A binder for this site on the dephospho-CoA kinase-like protein of Ignicoccus hospitalis has to suit several kinds of chemistry at once. Greasy side chains from strands and helices lie among acidic and basic groups and exposed backbone. Covering the nonpolar surface can pay, but any polar group buried along the way needs a partner to replace the water it loses.

The target sequence is: MVTAGLPGSGKGTFAEVAKALGIPVIVMGDIVREEAKKRNLELTSDNLAKVAAELRAKHGKDVLAKLVIDRIEREYKESCVVLVDGCRAPEELETFKRYTKVIVVAIEAPFELRAERLSSRARADDRGNVVEILKKRDEKEIELGVKKIMEMADFIIPNTRDVEDFVERAKLLLKGVLKEACDA

The starting design, a 90-residue minibinder, is: MTEEQRKKFEKYKKKLLKLREAAREDLIEILKKVSKKVLKEIKKKEKLLKKIYKGQVDELGLEIAAENYDIILSIQMYVFMVKMFYERHQ

Predicted complex (target, then binder):
């Protein structure tokens, strides 16, 4: 299972619900953090972005997907469903599809709500800066192809209300998928 | 009951078991064809669902999705169930 959503859409909450249901979760960003640690780099946003870009430039746009597959083979081979969080490129999705059956979940939230979630801990005078930062992050994610992945979704889950509502939606979706995918 | 009658009964039972298996195989083949047609029609409903939310969605589209999530999830689960059935019987 692969989740796709713009920053602040609720992917983290969806992943926590999956964990609570016993679904292994692999965060693609953790692959990049592990590589940065191997290179003795500080885990700053800039260093992680550079490592990710270099891996893709050197080994192809699907390099992180290949590393995730290697981890699944080592650690989660017996698992019926594995959740991959942070798939951003269509090439990564294609590599997953060559490996196994892939279920794509698009998590949808409006820009204003995503901006509110990101600014909830910011000072009021910094909220305009949060909006500009989020616009730039959305542009980066769209450049990588996140919007194209979301258009391929098997499941769309809206996150427009409170967290308890989203948790209930996520539970319904995940339990349904587990029933249909694991009862074969 | 004679030994010959018992042998004839066992031979007839063997023929019935073969017929049951053949009928089961015919049922699976019919369900495979039906699921392919159903998959084609359900994909049309899936496309219509996506049109209602207009891709990357304005705020109204997402509010409609939120109000009707039980219906949306049901449609998506029906599509998923047909896809899974079709793939199992390829």
């Amino acid at each position: 299972m692969v989740t796709a959503g713009l920053p602040g859409s609720g992917k983290g909450t969806f992943a926590e619900v999956a964990k609570a249901l016993g679904i292994p979760v692999i965060v693609m960003g953790d692959i990049v953090r592990e590589e940065a640690k191997k290179r003795n780099l500080e885990l700053t946003s800039d260093n992680l972005a550079k490592v990710a870009a270099e891996l893709r430039a050197k080994h192809g746009k699907d390099v992180l997907a290949k590393l995730v597959i290697d981890r699944i083979e080592r650690e989660y081979k017996e698992s019926c469903v594995v959740l991959v969080d942070g798939c951003r490129a269509p090439e990564e999705l294609e590599t997953f599809k060559r490996y196994t059956k892939v279920i794509v979940v698009a998590i949808e939230a409006p820009f204003e709500l995503r901006a509110e979630r990101l600014s909830s801990r910011a000072r009021a005078d910094d909220r305009g800066n949060v909006v500009e930062i989020l616009k730039k992050r959305d542009e980066k994610e769209i450049e990588l192809g996140v919007k194209k992945i979301m258009e391929m979704a098997d499941f769309i889950i809206p996150n427009t209300r409170d967290v308890e509502d989203f948790v209930e939606r996520a539970k319904l979706l995940l339990k349904g998928v587990l029933k249909e995918a694991c009862d074969a | 009951m004679t030994e010959e009658q018992r042998k004839k009964f066992e031979k007839y039972k063997k023929k019935l078991l073969k017929l049951r298996e053949a009928a089961r195989e015919d049922l699976i083949e019919i369900l495979k064809k039906v699921s392919k047609k159903v998959l084609k029609e359900i994909k049309k409903k899936e496309k219509l669902l996506k049109k209602i939310y207009k891709g990357q969605v304005d705020e109204l589209g997402l509010e409609i999705a939120a109000e009707n999530y039980d219906i949306i999830l049901s449609i998506q689960m029906y599509v998923f169930m047909v896809k899974m059935f079709y793939e199992r019987h390829q």

All structures and effects on binding described here are computed, not measured.

The binder meets the target mainly through its third helix, with help from the second. Binder Y69 lies against target I157, P158 and R169, while binder F80 rests on target I103, F155, V177 and E180. Each variant is built on the best design so far and compared with it.

## Variant 1: E67->M

When E67->M is introduced into the starting design, predicted binding declines. The glutamate, on the third helix, only grazes target R161, and the methionine variant has no reliable bound structure. Losing a negative charge near arginine may matter, though so faint a contact explains little. The change is dropped.

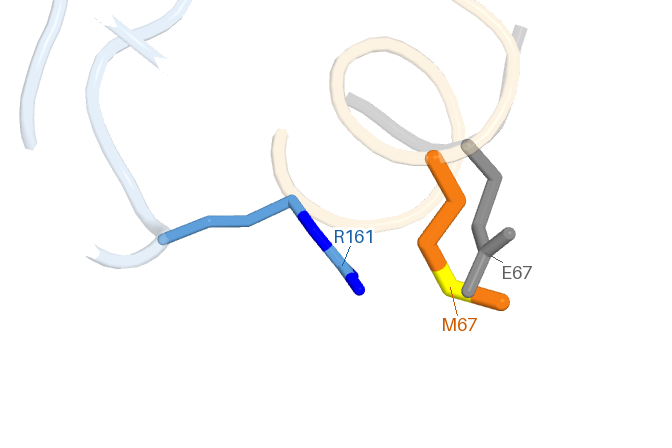
E67->M beside target R161, with the old side chain gray, the new one orange and target residues blue, as in all close-ups. Here and below, any dashes link polar atoms that lie close in one sampled model; some don't hold up in repeat predictions, and the text doesn't count them.

## Variant 2: Y53->H and M81->E

In the presence of Y53->H and M81->E, modelled binding appears enhanced. On the second helix, Y53 has no lasting contact, whereas the smaller histidine hydrogen-bonds to target E108 and packs against E108 and I156. On the third helix, E81 touches target E180 as methionine did, but now brings like charges together. The histidine looks the likelier source of the gain, although neither change is tried alone. Both are carried forward.

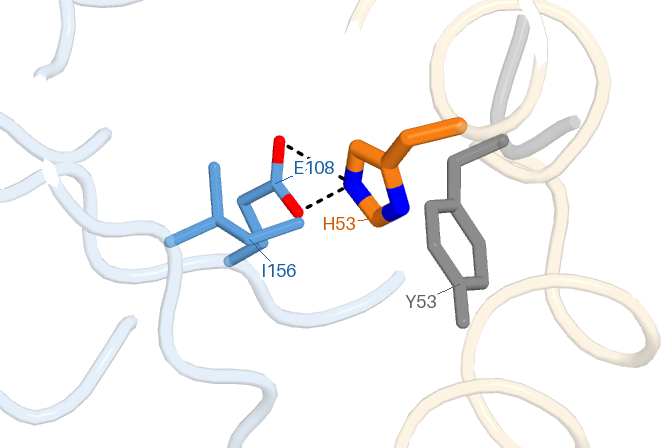
Y53->H with target E108 and I156.

## Variant 3: D70->L

The binder is changed by D70->L, and what follows is a large predicted impairment. D70, on the third helix, has no persistent contact with the target, yet with leucine the complex cannot be modelled with confidence. The contacts do not account for this. The aspartate stays.

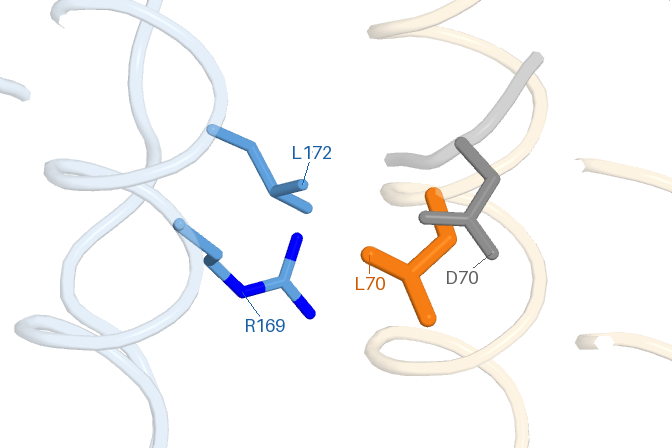
D70->L with target R169 and L172.

## Variant 4: Q56->H and E67->L

Following Q56->H and E67->L, the target is expected to be bound far worse than by the best design so far. Q56, on the second helix, has no regular partner, but E67 in this design forms a salt bridge with target R161, which leucine cannot replace. No dependable binding mode emerges. The result echoes the methionine at 67, though the histidine may share the blame. Both changes are discarded.

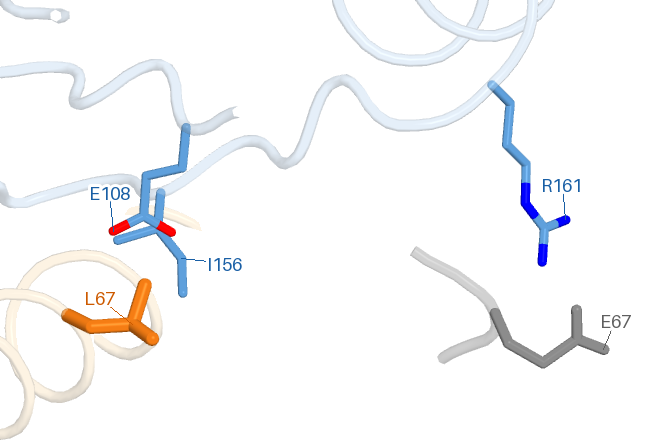
E67->L laid onto the earlier design's pose, with target E108, I156 and R161.

## Variant 5: E59->M and F80->Y

With E59->M and F80->Y, the binder is predicted to hold the target much more loosely, and its placement becomes uncertain. E59, on the second helix, lies against target P110, while F80 fills the largely nonpolar patch around target I103, F155 and V177. Tyrosine may push a hydroxyl into that patch without a partner, but the effects of the two changes cannot be separated. Neither is kept.

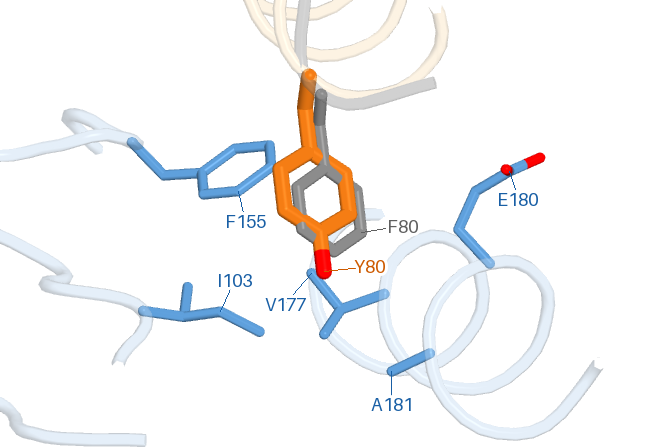
F80->Y with target I103, F155, V177, E180 and A181.

## Variant 6: A66->D

When A66->D is introduced, predicted binding improves. The alanine, on the third helix, simply touches target P158. Aspartate keeps that contact, packs against and hydrogen-bonds to target T160, and forms salt bridges with target R161 and R169. A short acidic side chain seems well matched to this basic corner.

The rest of the interface adjusts. Binder E67 gives up its bridge to R161, and binder E59 and L73 ease off target P110 and F155. Meanwhile binder K50 gains a hydrogen bond to the backbone of target E151, and binder L62 and M84 reach target T160 and A181. This becomes the best design so far.

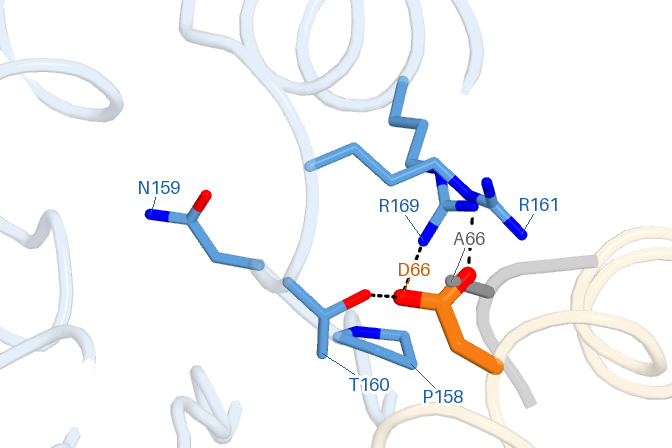
A66->D with target P158, N159, T160, R161 and R169.

## Variant 7: M84->R

In the presence of M84->R, computed binding appears essentially unaffected. Late in the third helix, methionine packs against target E180 and A181, and arginine instead hydrogen-bonds to their backbone. One kind of contact apparently compensates for the other. With no clear gain, M84 remains.

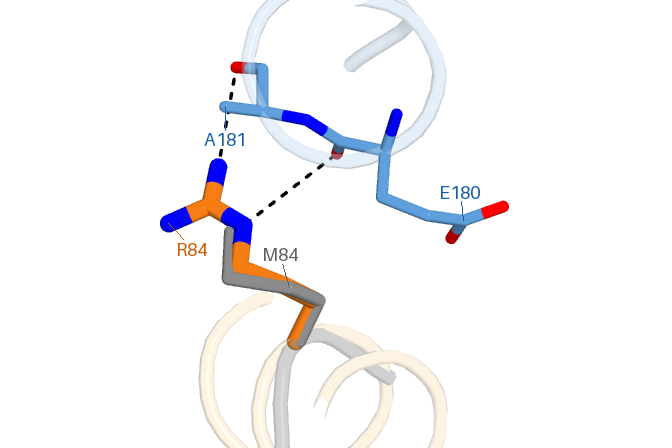
M84->R with target E180 and A181.

## Variant 8: E46->D

The binder is changed by E46->D, and the predicted result is a severe impairment, with no trustworthy bound structure. E46, on the second helix, sits close to the like charge of target D154, and shortening it keeps that charge. Aspartate favors helices less than glutamate does, which may contribute, but the contacts leave the size of the loss unexplained. E46 is retained.

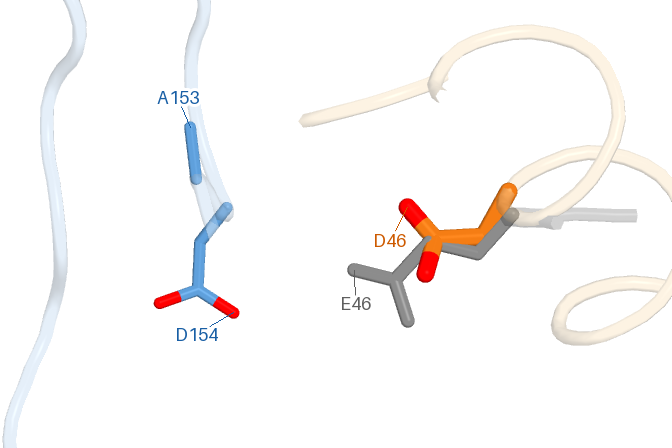
E46->D with target A153 and D154.

## Variant 9: E63->M

Following E63->M, the target is expected to be bound much less well. E63, on the third helix, merely brushes target P110 and T160, and the methionine variant cannot be placed reliably. As at 70, removing an acid with little direct contact is costly. The negative charge of this stretch may complement the target's arginines, though the contacts do not show it. The change is dropped.

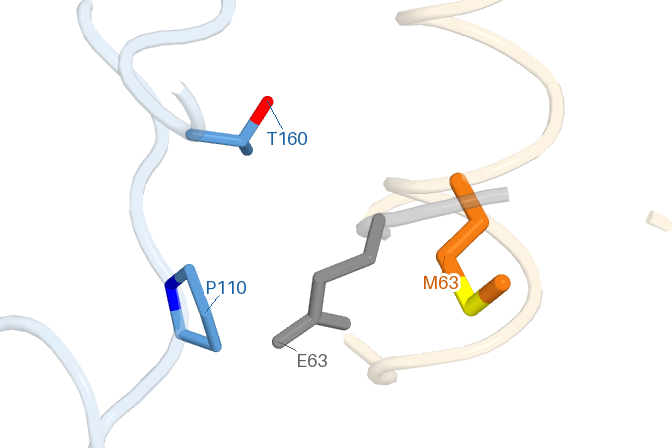
E63->M with target P110 and T160.

## Variant 10: D66->R

With D66->R, the binder is predicted to grip the target far more weakly, and no convincing complex forms. The change replaces the acid that bridges target R161 and R169 with a long, positive side chain. Repulsion and crowding are both plausible causes. D66 stays.

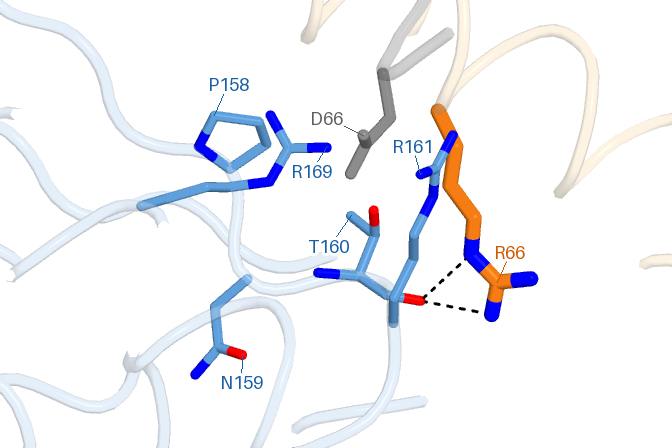
D66->R with target P158, N159, T160, R161 and R169.

## Variant 11: M84->K and R88->F

When M84->K and R88->F are introduced, predicted binding declines. Lysine makes only glancing contact with target E180 and A181, where methionine packs. Near the binder's end, R88 hydrogen-bonds to the backbone of E180 and lies against target A184, while phenylalanine finds no stable partner. Both positions lose contact, so either could be responsible, and neither change is kept.

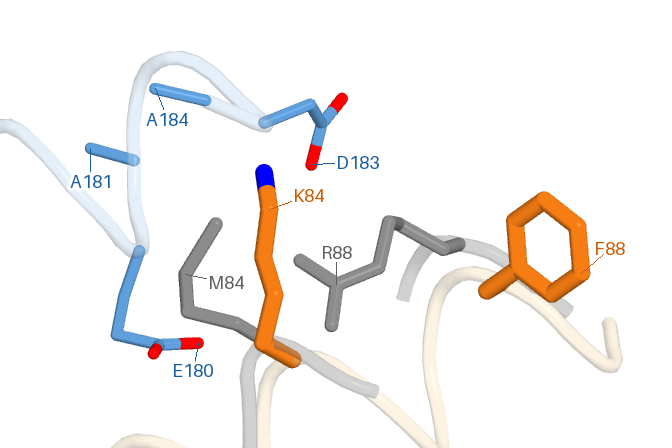
M84->K and R88->F with target E180, A181, D183 and A184.

## Variant 12: M77->N

In the presence of M77->N, modelled binding appears greatly diminished. In the middle of the third helix, methionine covers target F155 and G176, but the shorter, polar asparagine hardly reaches F155. Farther away, binder K50 loses its hydrogen bond to target E151, and binder H53 and D66 lose packing on target E108 and T160. Underfilling this nonpolar spot seems to loosen the wider interface. The change is discarded.

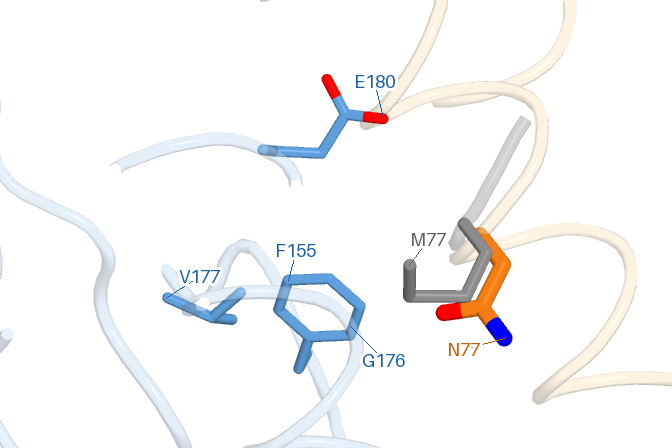
M77->N with target F155, G176, V177 and E180.

## Variant 13: M77->F

The binder is changed by M77->F, and what follows is a large predicted enhancement. Phenylalanine keeps methionine's contacts with target F155 and G176 and extends to target L173 and V177. Glycine has no side chain, so G176 probably leaves a hollow in the target helix that a flat ring fills well. The order of preference, from asparagine through methionine to phenylalanine, fits that reading. F77 joins the best design so far.

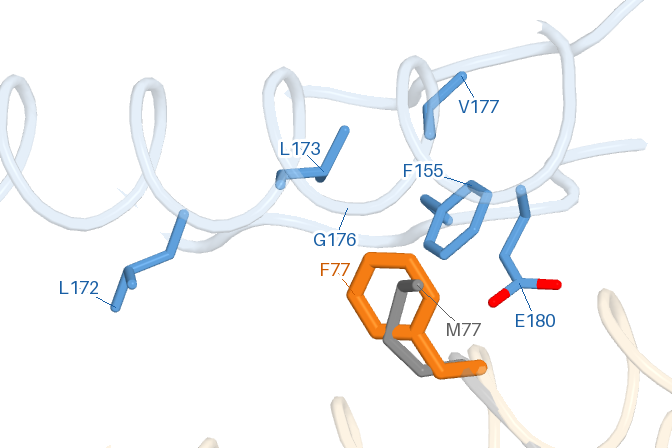
M77->F with target F155, L172, L173, G176, V177 and E180.

## Variant 14: E67->Y and E87->R

Following E67->Y and E87->R, the target is expected to be bound far worse. Tyrosine packs against target R161, which E67 only skims, but removes a negative charge. Near the end of the third helix, arginine still touches target K101, yet turns the salt bridge of E87 into a meeting of like charges. Binder F77 also slips off target V177. The charge reversal is a natural suspect, but the other replacements at 67 also accompany losses. Both changes are dropped.

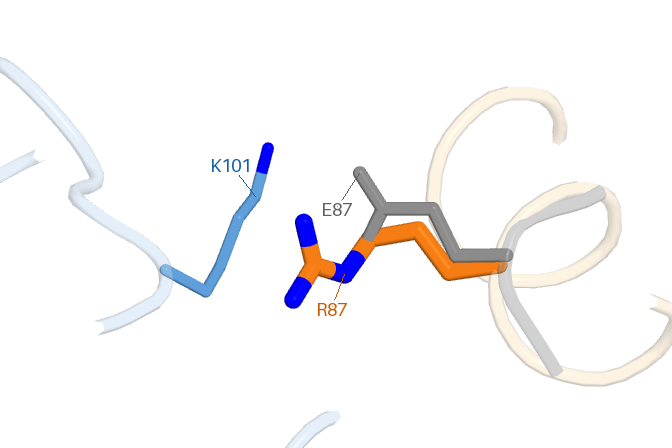
E87->R with target K101.

## Variant 15: D66->S

With D66->S, the binder is predicted to hold the target much more loosely, and its position becomes unreliable. Serine is small and can hydrogen-bond, but cannot form salt bridges with target R161 and R169. This points to charge as the aspartate's main asset, although it does not explain why earlier designs could be placed with alanine here. D66 is retained.

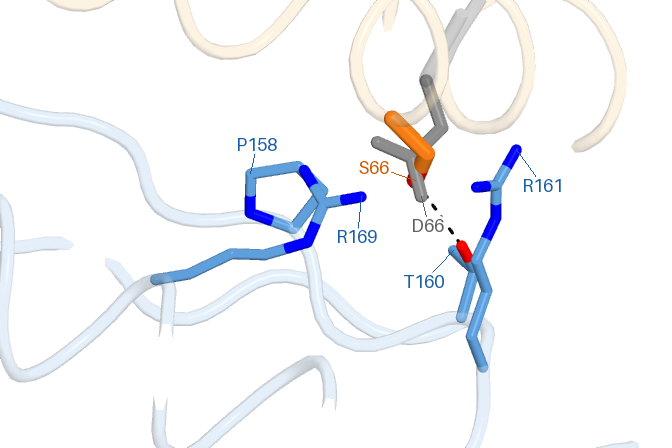
D66->S with target P158, T160, R161 and R169.

## Variant 16: L73->F

When L73->F is introduced, predicted binding declines steeply. Leucine, one helical turn from binder F77, only just touches target F155. The new ring packs on target L173, while F77 loses L173 and V177 and contacts target E180 instead. Binder R88 gains a salt bridge with E180, but binder D66 loses its bridge to target R161. The two rings seem to compete for the same surface, and L73 stays.

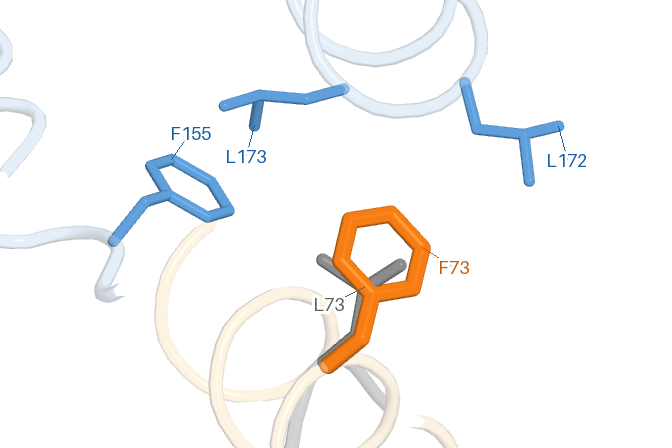
L73->F with target F155, L172 and L173.

## What the target wants

The best design overall is variant 13, which carries Y53->H, A66->D, M77->F and M81->E and is predicted, with a confidently modelled interface, to bind far better than the start.

Its sequence is: MTEEQRKKFEKYKKKLLKLREAAREDLIEILKKVSKKVLKEIKKKEKLLKKIHKGQVDELGLEIADENYDIILSIQFYVFEVKMFYERHQ

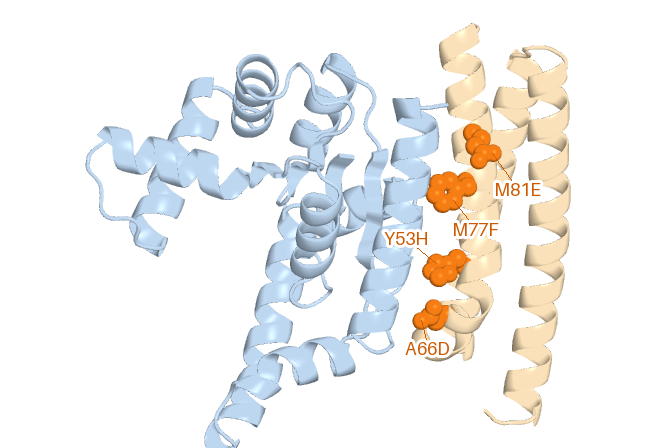
The whole final complex, with the target pale blue, the binder pale orange and side chains that differ from the start as orange spheres.

The predictions favor a nonpolar center on the third helix. Phenylalanine at 77 covers target F155, L173, G176 and V177, and F80 beside it reaches target I103. Binder L62 and Y69 extend the packing, and leucine is preferred to a further ring at 73.

Around this center, they favor matched polar groups, most clearly aspartate at 66 between target R161 and R169. Binder H53 hydrogen-bonds to target E108, binder K83 and E87 pair with target D154 and K101, and binder K50, Q76 and R88 hydrogen-bond to the target's backbone. Position 84 accepts methionine or arginine.

They disfavor a small polar residue at 77, serine or arginine at 66, a shorter acid at 46, and greasy replacements for the acids at 63, 67 and 70, even where those acids hardly touch the target. Tyrosine at 80, arginine at 87 and phenylalanine at 88 also call for caution, though each is tried only alongside another change.